Client: One leucine on the target, chorismate mutase from Actinomycetes, meets both helices of my 68-residue minibinder. What surrounds it?

The target is: MRISTPLTGTLIAAAALLASPGPAAAAPAPTDLKPVAALSAERLATADLVAAAKWGTDSPIDDPAREQQVLDSVAAQAQQAGADPDEVRRVFRDQIEANKTVQRGLYLRWTAHPDQAPTTKPDLGVVRQKINRINTDLVTALADSTPLRTRPTCEPELALAVVEVHHERHPDLLHTGALVRSLASVCR

The starting binder is: QEEREEEFEELLEEMIEELYEELVEFFEEIEDLGEEVREKKFEFLAEIAEWILKFIIKIIQVFREFRQ

A model of the two together, with the target as the first chain:
């Protein structure tokens, strides 16, 4: 039975780490891809805010200048973190395209069901500040997970992370498809 | 290893059930829409469904390799 697996050694080590007063406890290296999948889901939730900010305006969903700014920024952050900047650019192209897909899906929903359309308009600048913070966290998570992402077990671990995030957030069909799309380049 | 596989199967089944319920609701809803709106929603859904289907197929392939 799985429950009978001896976890005593792991529990003691975790307790010792928590009990150590410490100037130097670095965050532990990730043991799974959950942080990457969870941050991607958090980033996708901002698509709802971006769509609400643009709804009823002539602002297009495609914003090449903003998209390029994001790609350049995350590539620079990846280089500073010791991650491959081209690889991180590919991941973030997926993140951007998935975010835009959510926005398009919400526009279709609100056009068909105007009573579901947003009644408040978030400040796009504030939303972009939130996106920038998530981008930084995601670059860090990608850099920290490089050993996991380069293993042959990356795909099953990523799939587990996605289903775990789905269990926690219960995203609808649109956001689930976008989550899958957003993670297309995470495994090498 | 077996514990993670069993938990994974349970969570995957839950995910598939939730997505299936949403697909059923979508098809029930589109019967009442005008043709132009229905066509646009169906085309968009097909794109989303393709991504989800490819993901599920990949999961099944990975799972089949671990169990036979």
């Amino acid at each position: 039975m799985r429950i009978s697996t001896p976890l005593t050694g792991t529990l003691i080590a975790a307790a010792a780490l928590l009990a150590s007063p410490g100037p130097a406890a670095a965050a532990p290296a990730p043991t799974d891809l959950k942080p990457v999948a969870a941050l991607s889901a958090e980033r996708l939730a901002t698509a709802d805010l971006v769509a609400a900010a643009k709804w009823g305006t002539d602002s297009p969903i495609d914003d090449p200048a903003r998209e390029q700014q994001v790609l350049d920024s995350v590539a620079a952050q990846a280089q500073q973190a010791g991650a491959d900047p081209d690889e991180v650019r590919r991941v973030f192209r997926d993140q951007i395209e998935a975010n835009k897909t959510v926005q398009r899906g919400l526009y279709l929903r609100w056009t068909a069901h105007p009573d579901q359309a947003p009644t408040t308009k978030p400040d796009l600048g504030v939303v972009r500040q939130k996106i920038n913070r998530i981008n930084t966290d995601l670059v860090t998570a990608l850099a920290d997970s490089t050993p996991l992402r380069t293993r042959p077990t990356c795909e099953p671990e990523l799939a587990l992370a996605v289903v775990e995030v789905h269990h926690e957030r219960h995203p609808d069909l649109l956001h689930t498809g976008a989550l899958v799309r957003s993670l297309a380049s995470v495994c090498r | 290893q077996e514990e993670r596989e069993e938990e994974f199967e349970e969570l995957l089944e839950e995910m598939i059930e939730e997505l299936y319920e949403e697909l059923v609701e979508f098809f029930e809803e589109i019967e009442d829409l005008g043709e132009e709106v229905r066509e646009k929603k169906f085309e968009f859904l097909a794109e989303i469904a393709e991504w989800i289907l490819k993901f599920i197929i990949k999961i099944i392939q990975v799972f089949r390799e671990f169990r036979q």

Consultant: That is L173, which touches binder L19 and E22 on helix 1 and L45, I48 and I52 on helix 2. Helix 1 also follows target V163, H166 and H167, while helix 2 runs from target L108 past V180 to P156. Residues numbered above 100 always belong to the target, and the rest to the binder. All structures and outcomes here are computed, not measured.

Client: What does F44L, on helix 2, do as a first step?

Consultant: It is predicted to bind far better and becomes the working design. The phenylalanine lies against target T101, R104, G105, L108 and L174, whereas leucine keeps just L108 and L174. Binder K40 and K41 now reach L108 and E47 hydrogen-bonds to T101, although L45 and I52 leave L173. Removing the bulky ring probably lets this end of the helix settle.

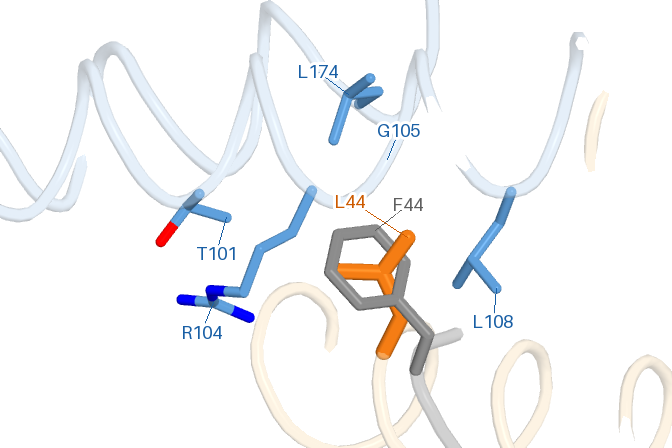
F44L beside target T101, R104, G105, L108 and L174, with the old side chain gray, the new one orange and the target blue. Throughout, dashed lines are the polar contacts of just the one model drawn; the text counts only contacts that most of the models share.

Client: And E5L/F66R, near the two ends?

Consultant: Predicted binding is about the same, so neither swap is kept. Position 5 has no steady partner either way, and arginine gives up the contact F66 makes with target P156, which seems dispensable.

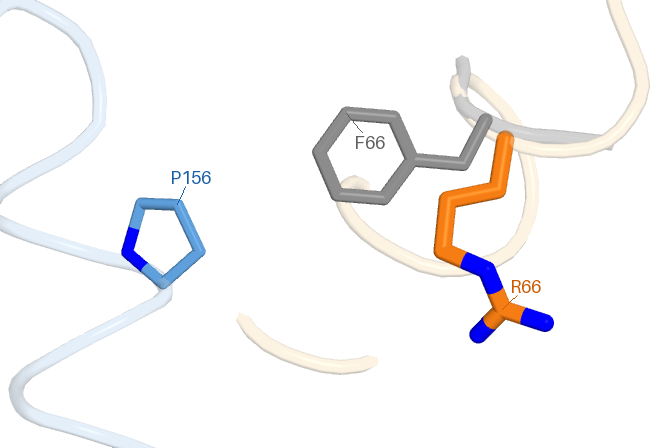
F66R near target P156.

Client: What about F8M/L44A, one on each helix?

Consultant: The pair is computed to be neutral and is left behind. Methionine stays on target L160 and V163 and trades A159 for E164, while alanine loses L174 and only grazes L108. Gains elsewhere, including a salt bridge from binder R4 to E164, may offset the losses.

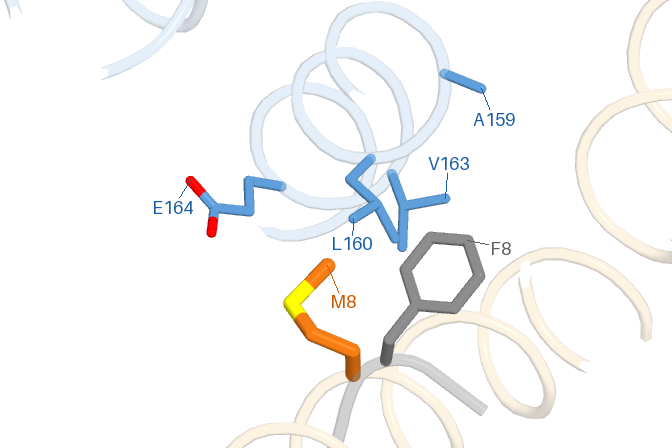
F8M with target A159, L160, V163 and E164.

Client: How does I48W/K58E fare on helix 2?

Consultant: It is predicted to bind far worse and is dropped. I48 rests on target L173, L174 and G177, and K58 on E155, but neither replacement holds a steady contact. Tryptophan may be too large for that spot, and glutamate may be repelled by E155. This step cannot separate the two effects.

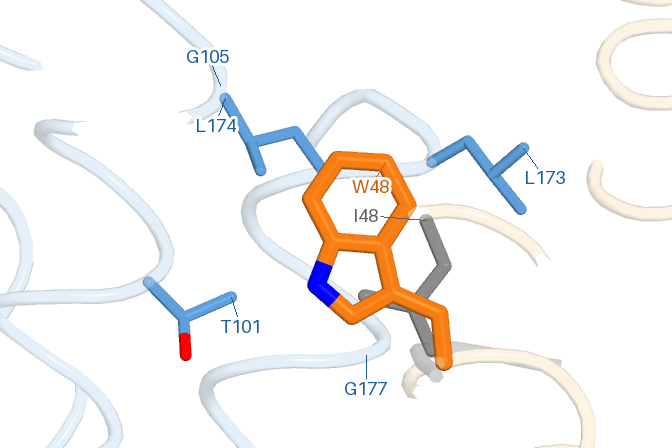
I48W among target T101, G105, L173, L174 and G177.

Client: And W51E alone, midway along that helix?

Consultant: That swap is computed to be unfavorable, so W51 stays. Its ring covers target V180, R181 and A184, while glutamate touches only R181. An acid beside arginine looks attractive, but no salt bridge appears, and broad nonpolar coverage seems to matter more.

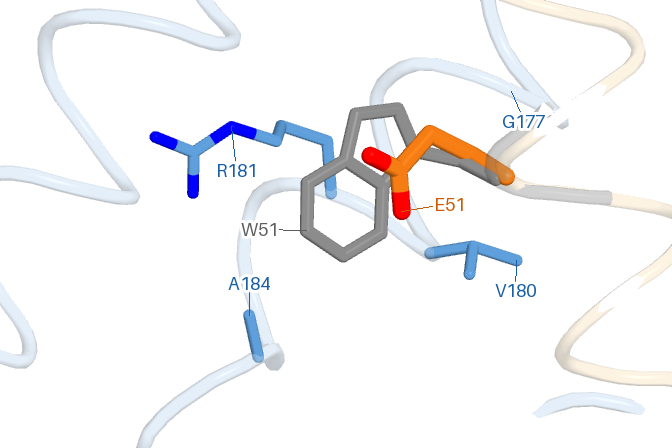
W51E facing target G177, V180, R181 and A184.

Client: What comes of F8L/L11R/E18F/F55L?

Consultant: Predicted binding hardly moves, and the working design stands. Positions 8, 11 and 55 all lose target V163, and F18 keeps H166 but cannot make glutamate's hydrogen bond to H170. Binder I59 shifts onto V163, I52 regains L173 and V62 reaches L160, which may compensate.

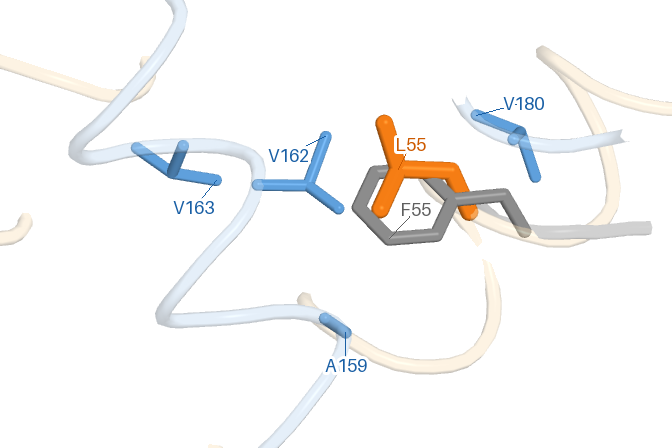
F55L with target A159, V162, V163 and V180.

Client: What about V62G, late in helix 2?

Consultant: It is computed to make little difference and is not adopted. Glycine loses valine's contact with target P156, and binder F55 slips off V163. As with F66R, covering that proline appears to count for little.

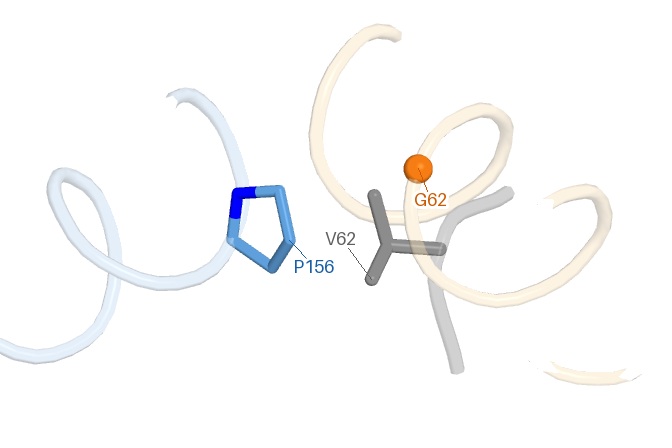
V62G beside target P156.

Client: How about L11K/E22Q/K58L/I59A?

Consultant: This set is predicted to bind better and becomes the working design. K11 keeps target H167 and exchanges V163 for a salt bridge with E164. Q22 preserves the hydrogen bond to the L173 backbone while removing a negative charge beside D172. L58 touches A159 as well as E155, whereas A59 lets go of A159. Better charge matching on an acidic surface is plausible, but no single swap can take the credit.

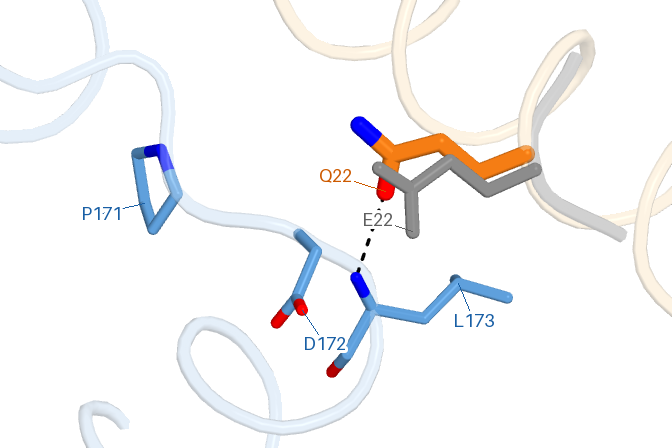
E22Q at target P171, D172 and L173.

Client: What happens with R4L/E18Q/K40R/L44R?

Consultant: The combination is computed to be strongly unfavorable and is discarded. R44 abandons target L108 and L174 and puts a positive charge near R104. The other changes look milder: Q18 and R40 keep their predecessors' contacts, and L4 loses only glancing ones. That makes L44R the likeliest cause, though it is not isolated.

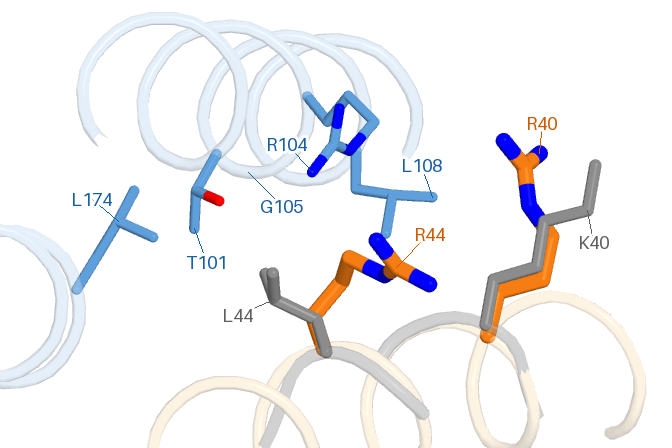
L44R and K40R with target T101, R104, G105, L108 and L174.

Client: And W51E/V62G together?

Consultant: They are predicted to bind worse, so both are set aside. E51 reaches target V180 and R181 but loses A184, G62 only brushes P156, and binder L58 leaves A159. The earlier single swaps point to the missing tryptophan as the main cost.

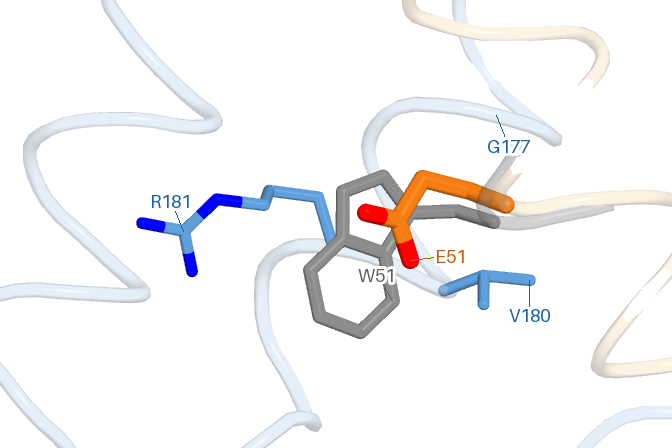
W51E near target G177, V180 and R181, with the old binder laid onto the new pose.

Client: What does M15E/F55I do, across the two helices?

Consultant: It is predicted to bind far worse and is not kept. Beforehand, M15 lies against target H166, and F55 covers the nonpolar patch of A159, V162, V163 and V180. The variant cannot be placed reliably, so there are no new contacts to explain the result. Adding a charge while shrinking a central hydrophobic side chain could disrupt the fit.

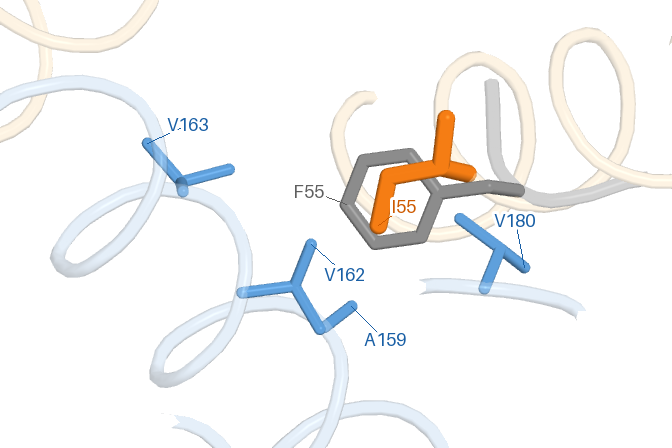
F55I with target A159, V162, V163 and V180.

Client: And R4K/Q22W on helix 1?

Consultant: The computed effect is neutral, leaving the working design as it is. K4 loses arginine's faint contacts with target E157 and L160. W22 still leans on D172 and L173 but lacks the backbone hydrogen bond, suggesting that this bond is not essential.

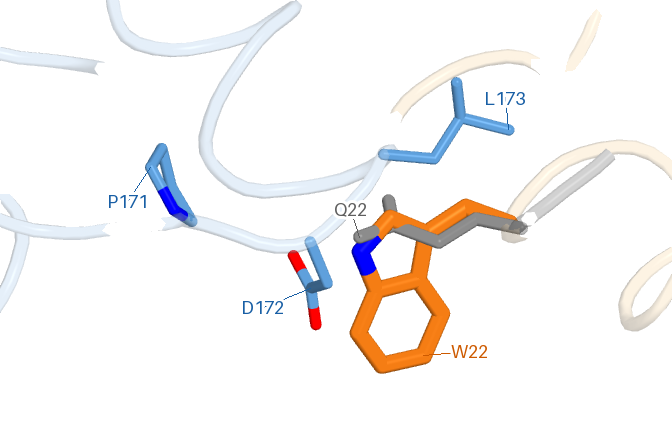
Q22W beside target P171, D172 and L173.

Client: What about L44I?

Consultant: It is predicted to bind about equally well, and leucine stays. Isoleucine touches target R104 instead of L108 and L174, while binder I48 picks up G177. Together with the alanine variant, this suggests that modest size and no charge matter more here than exact contacts.

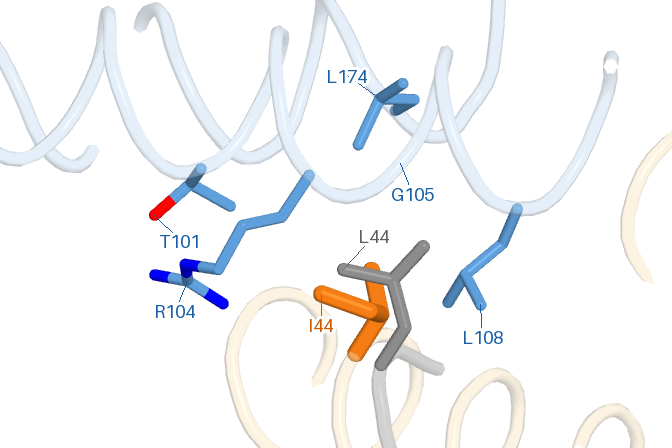
L44I among target T101, R104, G105, L108 and L174.

Client: How does I52A, in the middle of helix 2, turn out?

Consultant: It is computed to be highly unfavorable, so isoleucine remains. I52 fits against target L173, T176 and G177, and alanine holds none of them. Because glycine has no side chain, G177 probably leaves a hollow that isoleucine can fill and a methyl group cannot.

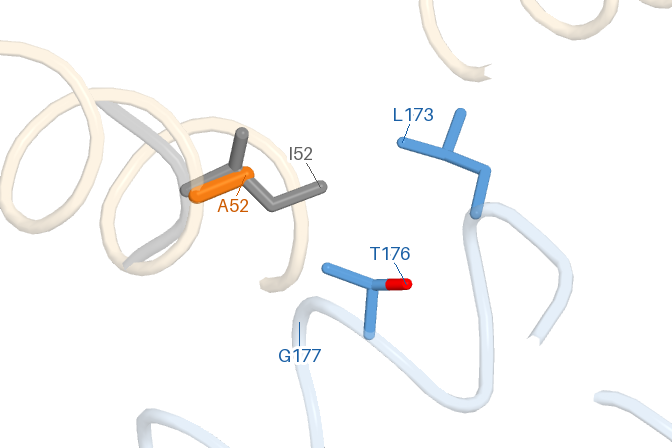
I52A facing target L173, T176 and G177.

Client: What if Q22E restores the original glutamate?

Consultant: Predicted binding is essentially unchanged, and Q22 is retained. Both residues touch target D172 and L173 and hydrogen-bond to the L173 backbone. This suggests that E22Q contributes little to the earlier gain from L11K/E22Q/K58L/I59A.

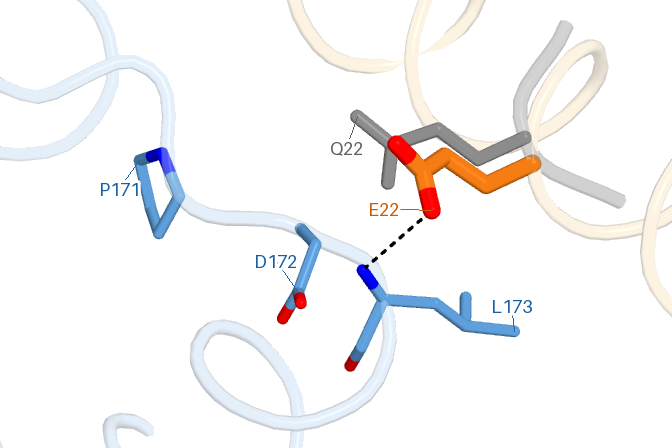
Q22E at target P171, D172 and L173.

Client: And K41M/F63L, both on helix 2?

Consultant: The pair is computed to be favorable and joins the working design. Methionine touches target L108 as lysine does, and may suit that nonpolar neighbor better. Position 63 has no steady target contact before or after, while binder K11 gains V163. The contacts do not reveal which swap is responsible.

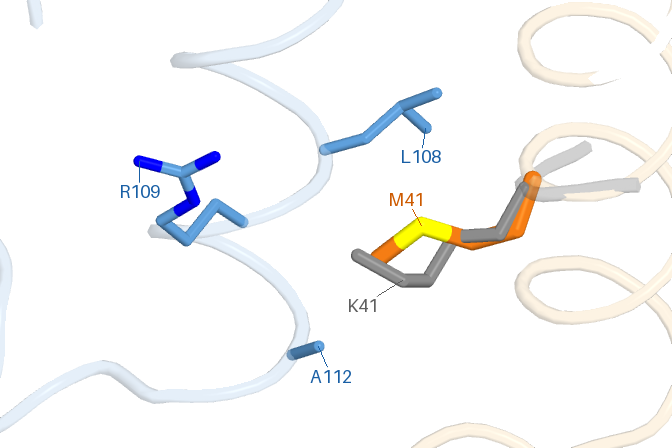
K41M near target L108, R109 and A112.

Client: What does E29D/F66R give?

Consultant: It is predicted to bind much the same, so neither swap is carried forward. The shorter aspartate, on helix 1, still touches and hydrogen-bonds to target H113. R66 only skims L160, where F66 sits more fully, again suggesting a tolerant helix end.

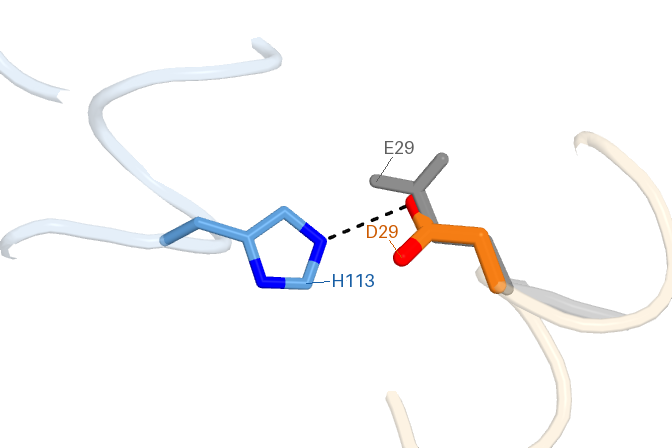
E29D beside target H113.

Client: Which design comes out best overall?

Consultant: The one carrying L11K/E22Q/K41M/F44L/K58L/I59A/F63L. It is predicted to bind far better than the start, with a confidently modelled interface.

Its sequence is: QEEREEEFEEKLEEMIEELYEQLVEFFEEIEDLGEEVREKMFELLAEIAEWILKFIILAIQVLREFRQ

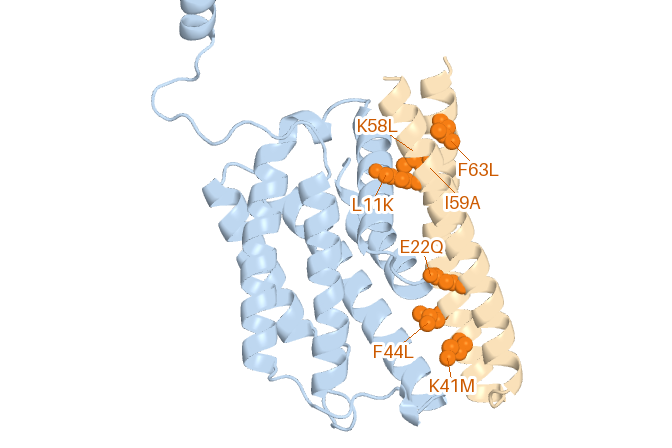
The final complex, with the target pale blue, the binder pale orange and side chains that differ from the start as orange spheres.

Client: So what does this target want from a binder?

Consultant: The predictions favor a well-fitted hydrophobic face on helix 2. The clearest cases are isoleucine at 52, against target L173, T176 and G177, and tryptophan at 51, across V180, R181 and A184. Position 44 does best with a modest aliphatic residue, such as leucine beside L108 and L174. I48, F55 and M15 also look worth keeping, though that evidence comes from combined swaps, and leucine at 55 is tolerated in one combination.

Around this core, the favored design has lysine at 11 opposite target E164, methionine at 41 on L108 and leucine at 58 on A159, each supported only as part of a group. Positions 22, 29, 62 and 66 appear more forgiving.

The predictions argue against phenylalanine at 44, glutamate at 51 and trimming 52 to alanine. Less certainly, they also discourage a bulky ring at 48, an acid at 15, and like charges facing target R104 or E155.